# Reshaping a minibinder for a bacterial CoA-binding domain

The target is a bacterial CoA-binding domain-containing protein, and the sequence here may cover just one domain. Its binding site spans helices and loops, with hydrophobic patches set among glutamates and arginines.

Target sequence: MLDLKEGRGPVPLLSDTEARELLRRARRIAVVGASPRPDRPSHGVMAYLMASGYECVPVNPNAREVLGVRCYGTLAEAAAATGPFDVVDVFRRSELTPLIARAAVAAGARCLWLQLGVVGWEAARIAHEGGLAVVMDRCTRIEHARIGSA

The starting minibinder, with 92 residues and three helices: DKEREAFRKQYEKLIREMERSFEENKRLFERNKDRMSRRARRNFRREMRKQEKRQKQLAKKAAETEEEYERLVRNGESVEDLFDDFFDDAEN

Predicted structure:
């Protein structure tokens, strides 16, 4: 897990406090790599976020539906159907995240959020240069549970 | 056969993107390493090694998936979802 306090990487990232505030204000979240399989981390995290009141929109070309919600094959299709995303929550392998970053910028998202274990500095650069906030190597469920605590 | 050819085409596209991304991350590191902290440089190098290992493991799994496809076809067994499961695991 990245230690954001001690290391400066090639691209600025949100602090944990900033990331939690962004989640507090967010409403619509794209879940890229969402899965109908209960053993996938994206499944449990999406369920948690839905139960917490977020409008979650799953994106996965290999699924038609996740947790009762229509799943879209691409982020562009999801954004066209639902409107812009406050957070693009990414569960993809690190090597594939630049494609998602480009799509998130094109869709006018506010934040590219790379999940726990996802470290994509090219994706971070693309998103940052496109005006998005960037969170990396953090879990949206974990950070949401910490909103308003020290 | 059409399923195996489609698998190979999709696999090659996946690998090409992973290789492109790997090279771009190397360029990003080289451009920025002098202003990165020691911890940030160490974490960057660790991630690059993980990505190389992941690509090698993926190549092995792809070969195993093609062997399993051939075995199932030879035995007259269902090949349903075999390649789709490969890409779901590889991408997520």
């Amino acid at each position: 897990m990245l230690d954001l306090k001690e290391g400066r990487g090639p691209v600025p990232l949100l602090s944990d406090t900033e990331a939690r505030e962004l989640l507090r204000r967010a409403r619509r979240i794209a879940v890229v790599g969402a899965s109908p399989r209960p053993d996938r981390p994206s499944h449990g995290v999406m369920a948690y976020l839905m139960a917490s009141g977020y409008e979650c929109v799953p994106v996965n070309p290999n699924a038609r539906e996740v947790l009762g919600v229509r799943c879209y094959g691409t982020l562009a299709e999801a954004a066209a159907a639902t409107g812009p995303f406050d957070v693009v929550d990414v569960f993809r392998r690190s090597e594939l995240t630049p494609l998602i970053a480009r799509a998130a910028v094109a869709a006018g998202a506010r934040c590219l959020w790379l999940q726990l274990g996802v470290v994509g500095w090219e994706a971070a650069r693309i998103a940052h240069e496109g005006g998005l906030a960037v969170v990396m190597d953090r879990c949206t469920r974990i950070e949401h549970a910490r909103i308003g605590s020290a | 056969d059409k399923e195996r050819e489609a698998f190979r085409k999709q696999y090659e596209k996946l690998i090409r993107e992973m290789e492109r991304s790997f090279e771009e991350n190397k360029r990003l590191f080289e451009r920025n390493k002098d202003r990165m902290s020691r911890r940030a440089r160490r974490n960057f190098r660790r991630e690059m090694r993980k990505q190389e290992k992941r690509q090698k493991q993926l190549a092995k799994k792809a070969a195993e998936t093609e062997e399993e496809y051939e075995r199932l076809v030879r035995n007259g067994e269902s090949v349903e979802d075999l390649f789709d499961d490969f890409f779901d695991d590889a991408e997520n």

All structures and binding effects here are computed, and confirming them would take experiments. Each mutant is built on and compared with the baseline, the best design so far. Substitutions always refer to the binder.

## Q51N

Judged against the baseline, the Q51N mutant's predicted hold on the target is far looser. Q51, in helix 2, rests against target E95. Asparagine keeps the amide but is one carbon shorter, and the mutant has no reliable bound pose, suggesting that reach matters here.

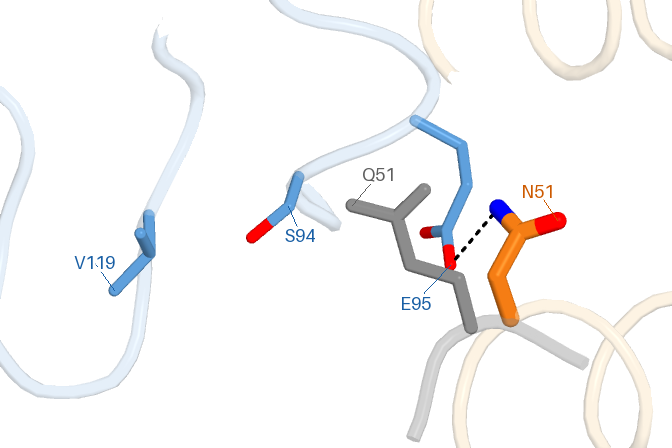
Q51N near target S94, E95 and V119, with the old side chain gray, the new one orange and target residues blue. The close-ups each come from a single predicted structure, whose polar contacts are dashed; a bond that most other predictions lack is treated as absent in the text.

## S21F and E24H

The S21F/E24H mutant is predicted to be strongly affinity-lowering. In helix 1, S21 hydrogen-bonds to the backbone of target E95, while E24 forms a salt bridge with target R125. Phenylalanine replaces a hydroxyl with bulk, and histidine removes the negative charge. Either could explain why no convincing complex emerges.

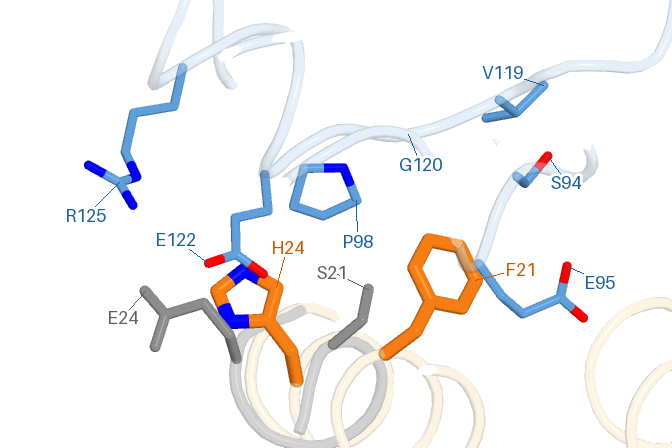
S21F and E24H with target E95, P98, E122 and R125.

## Q51M and N92Q

Checked in silico, Q51M with N92Q looks like an upgrade. Binder M51 still lies against target E95, offering a flexible, nonpolar chain that may suit the glutamate's carbon stem. At the binder's tail, residue 92 trades a hydrogen bond to target R92 for packing against target R40. This mutant cannot separate the two effects, and both substitutions enter the baseline.

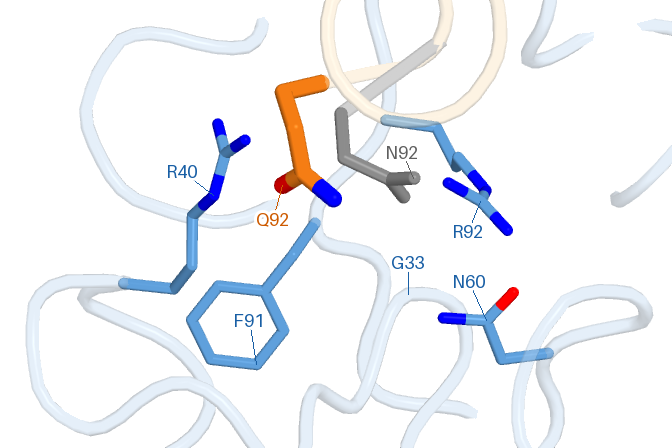
N92Q with target R40, F91 and R92.

## E91L

E91L is predicted to destabilize the complex severely. E91, in helix 3, makes a salt bridge and a backbone hydrogen bond with target R92, and also touches target L96. Leucine only grazes those residues. Contacts shift elsewhere too: binder E47 gains a hydrogen bond to target S94, while binder M36 and M36's neighbor on target P10, F44, both lose that proline. The cost may reflect this wider rearrangement.

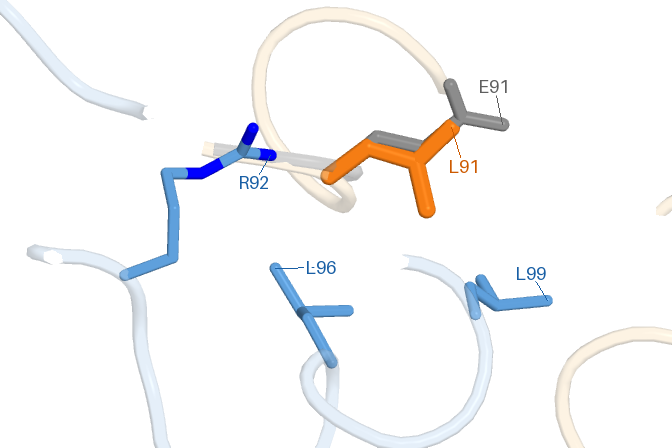
E91L near target R92, L96 and L99, with the old binder overlaid on the new pose.

## L14A

The L14A mutant is expected to bind far less tightly than the baseline. L14, in helix 1, makes a hydrophobic contact with target L96. Alanine is probably too short to replace it, and the mutant cannot be placed with confidence.

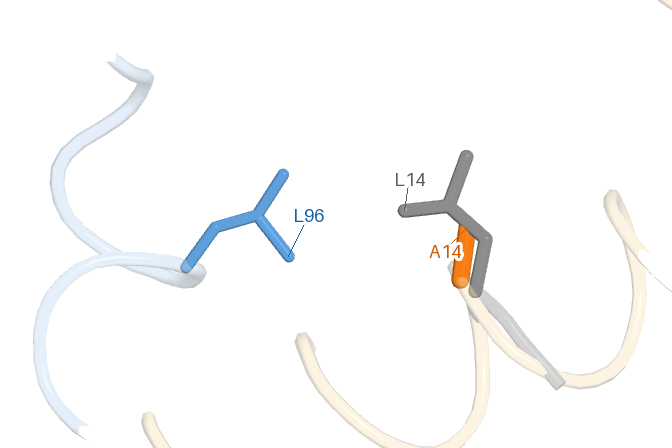
L14A beside target L96, with the mutant overlaid on the earlier pose.

## E17A

For target engagement, the predicted outcome of E17A is an improvement. E17, in helix 1, leans on target L99, whereas alanine just brushes target E95, L96 and L99. Binder M18 gains contact with target L96, and binder S21 with target P98. Binder E24 switches its salt bridge from target R125 to R102, and binder R20 loses its bridge to target E122.

Removing a charged group beside a hydrophobic patch may let the helix settle more comfortably. E17A joins the baseline.

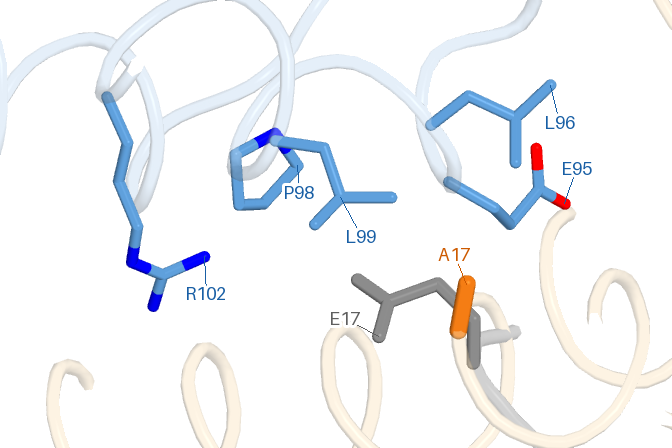
E17A with target E95, L96, P98, L99 and R102.

## N25Q

Compared with the baseline, N25Q has a much looser modelled grip. N25, in helix 1, hydrogen-bonds to the backbone of target E122. Glutamine still touches that residue but bonds to the backbone of target W121, and binder R35 loses a backbone hydrogen bond with target R8. The extra carbon seems to put the amide in a less useful place.

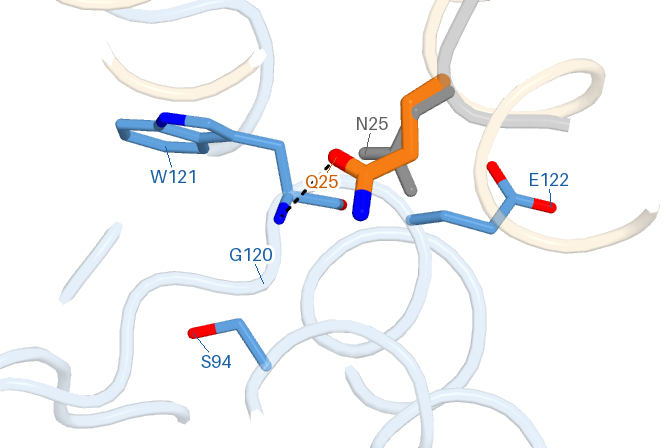
N25Q with target G120, W121 and E122.

## R20D and R54Y

The computation marks R20D/R54Y as sharply affinity-lowering. R20, in helix 1, sits near target R102, so aspartate could in principle relieve repulsion. R54, in helix 2, also faces a like charge, target R93, but forms a salt bridge with target E95 that tyrosine cannot make. No dependable pose results, and either substitution could be responsible.

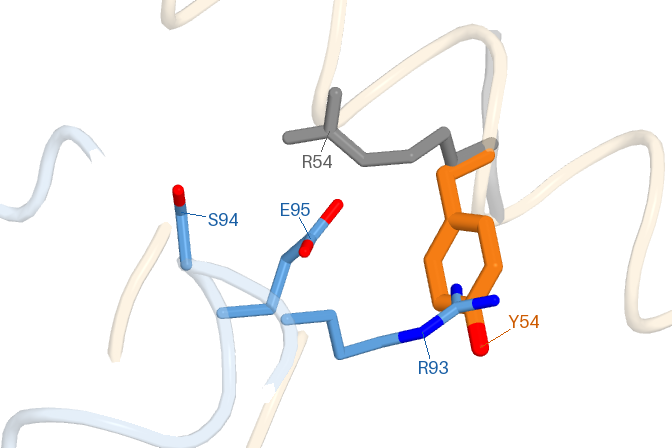
R54Y near target R93, S94 and E95, with the mutant superimposed on the earlier pose.

## M51Q

In silico, M51Q looks like a downgrade. Both side chains lie against target E95, so the contacts alone do not explain the difference. Because this reversal leaves binder Q92 in place, it does isolate a predicted benefit from methionine, which stays.

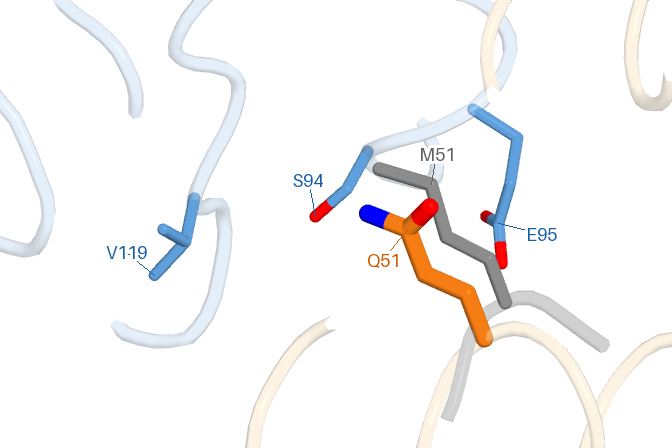
M51Q with target S94, E95 and V119.

## L28Y

The computed effect of L28Y is a much less stable complex. L28, in helix 1, nestles against target P10, W121 and R125. Tyrosine's rigid ring and polar hydroxyl may fit this spot poorly, and the mutant finds no well-defined binding position.

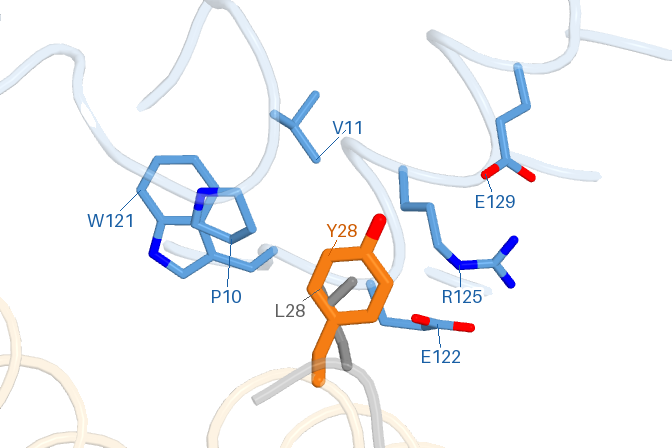
L28Y with target P10, V11, W121 and R125.

## L28K and R54Q

The L28K/R54Q mutant is expected to bind much more weakly than the baseline. Lysine brings a positive charge to the patch formed by target P10, W121 and R125, while glutamine gives up the salt bridge to target E95. Both are plausible reasons why the pose becomes uncertain.

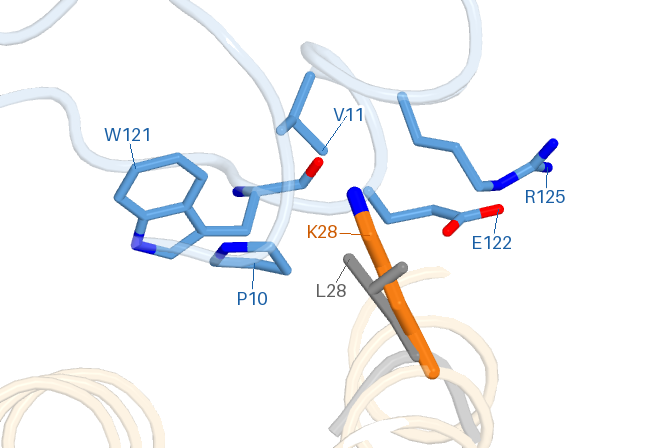
L28K near target P10, W121 and R125, with the mutant placed on the earlier pose.

## L14I and A40S

L14I with A40S brings essentially no change in predicted engagement. Isoleucine only skims target L96, which also loses its contact with binder E91. In helix 2, residue 40 exchanges packing against target G7 for a hydrogen bond to the backbone of target R8. The effects may cancel or both be small, and neither substitution is kept.

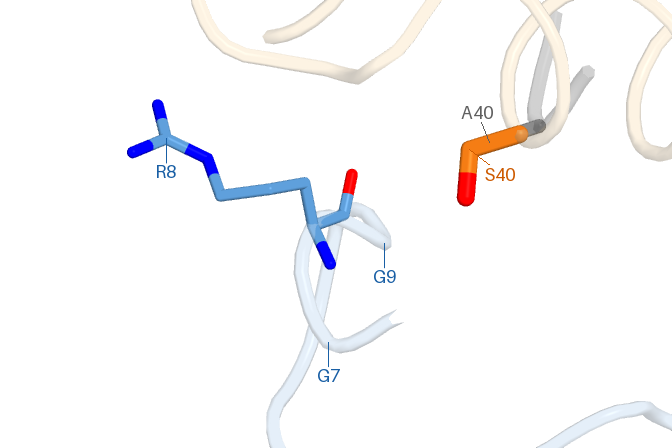
A40S with target G7, R8 and G9.

## R54Q

Set against the baseline, R54Q has a far looser predicted hold. Neutral glutamine removes the repulsion from target R93 along with the salt bridge to target E95, and no credible pose remains. The bridge appears to outweigh the repulsion. Losing this arginine could also account for both earlier double mutants that replace it, leaving the individual effects of R20D and L28K unknown.

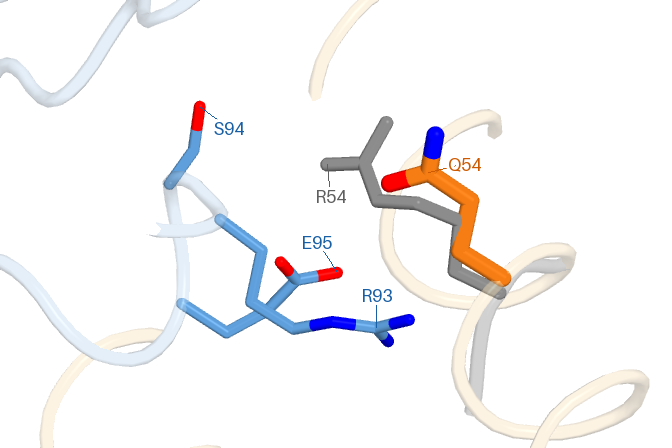
R54Q near target R93, S94 and E95, with the mutant overlaid on the earlier pose.

## S21D and E91Y

S21D/E91Y is modelled as strongly affinity-lowering. Binder S21 fits against target E95 and P98, where aspartate would put one negative charge beside another. Tyrosine removes binder E91's salt bridge to target R92 and adds bulk near target L96. The binding mode is unresolved, and the loss cannot be assigned to either substitution alone.

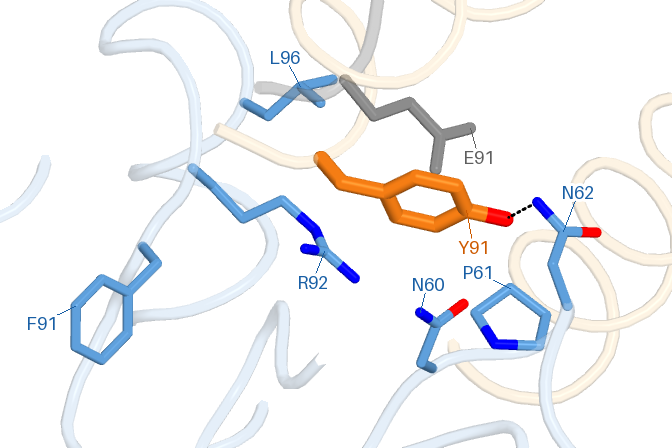
E91Y with target N62, F91, R92 and L96.

## E91L with A17 in place

Checked computationally on the current baseline, E91L looks like an upgrade. Leucine gives up the salt bridge to target R92 and the contact with target L96, and instead lies against that arginine. Binder M18 also loses contact with target L96.

The same substitution fares far worse on the earlier baseline, which differs only in lacking E17A. Perhaps that alanine permits a pose in which leucine can pack properly, though the contacts do not establish this. E91L is carried forward.

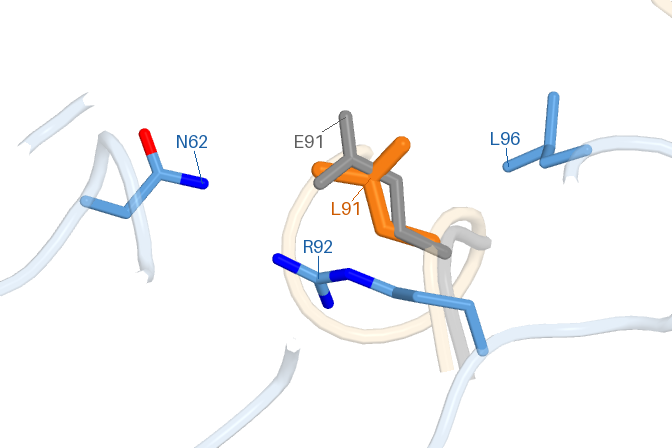
E91L with target N62, R92 and L96.

## L28F

L28F greatly destabilizes the modelled complex. Phenylalanine keeps leucine's contacts with target P10, W121 and R125 and adds target V11, while binder D89 gains a backbone hydrogen bond with target R93. However, binder R39 loses target E6, and binder F44 loses target P10. As with tyrosine, the ring may be too bulky for the surrounding interface.

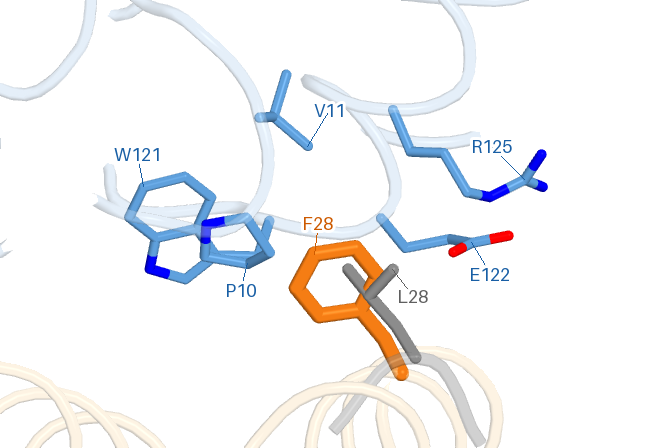
L28F with target P10, V11, W121 and R125.

## M18Y and M51Y

The M18Y/M51Y mutant is predicted to bind far less tightly than the baseline. The two methionines reach target E95 from helices 1 and 2. With tyrosines there, no trustworthy pose appears, possibly because one or both rings crowd the glutamate.

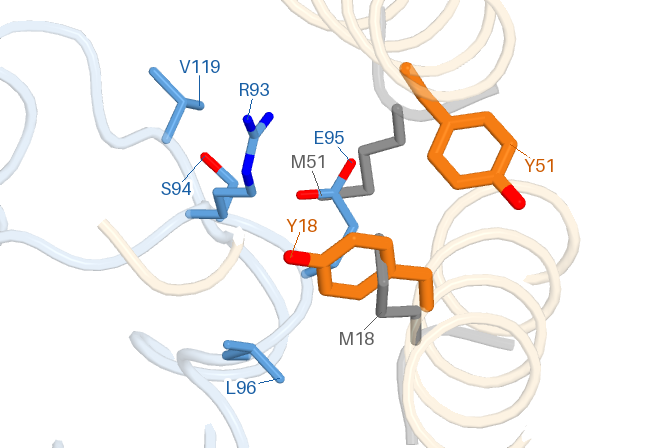
M18Y and M51Y with target S94, E95, L96 and V119.

## Q55R

For predicted engagement, Q55R makes no appreciable difference. Q55, in helix 2, has only a glancing contact with target E95. Arginine offers a complementary charge but finds no consistent partner, so the baseline stays.

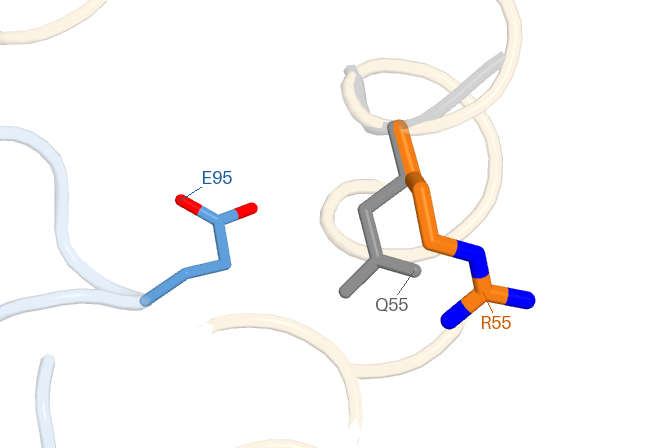
Q55R beside target E95.

## The resulting design

The best design carries E17A, Q51M, E91L and N92Q. It is predicted to bind far better than the starting design, with a confidently modelled interface.

Final sequence: DKEREAFRKQYEKLIRAMERSFEENKRLFERNKDRMSRRARRNFRREMRKMEKRQKQLAKKAAETEEEYERLVRNGESVEDLFDDFFDDALQ

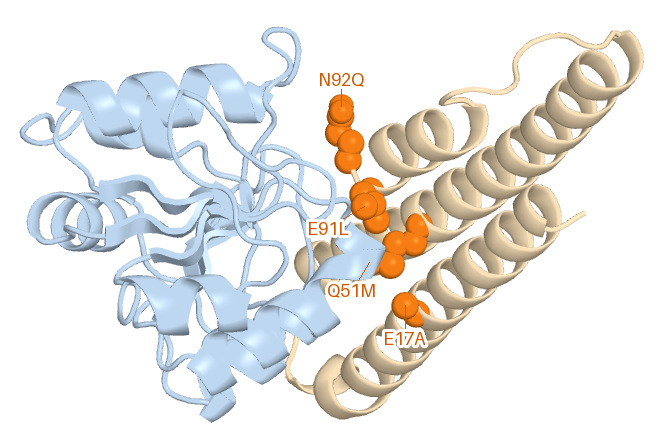
The final complex, with the target pale blue, the binder pale orange and side chains that differ from the start as orange spheres.

## What this target wants

The predictions favor a close fit around target E95. The binder supplies a small hydrogen-bonding S21, flexible methionines at 18 and 51, and a salt bridge from R54. Single substitutions support M51 and R54, while the evidence for M18 and S21 comes only from pairs.

On the hydrophobic patches, the predictions favor aliphatic side chains: binder L14 against target L96, and binder L28 against target P10 and W121. Binder position 25 prefers the short amide of asparagine, and position 17 prefers alanine to glutamate. Binder L91, against target R92, helps only on the baseline containing that alanine. Binder D88 and D89 pair with target R37 and R40 in both the starting and final designs, though their importance is untested.

The changes to avoid, by these predictions, are aromatic rings at binder position 28, shorter side chains at 14 or 51, a longer amide at 25, and loss of the positive charge at 54.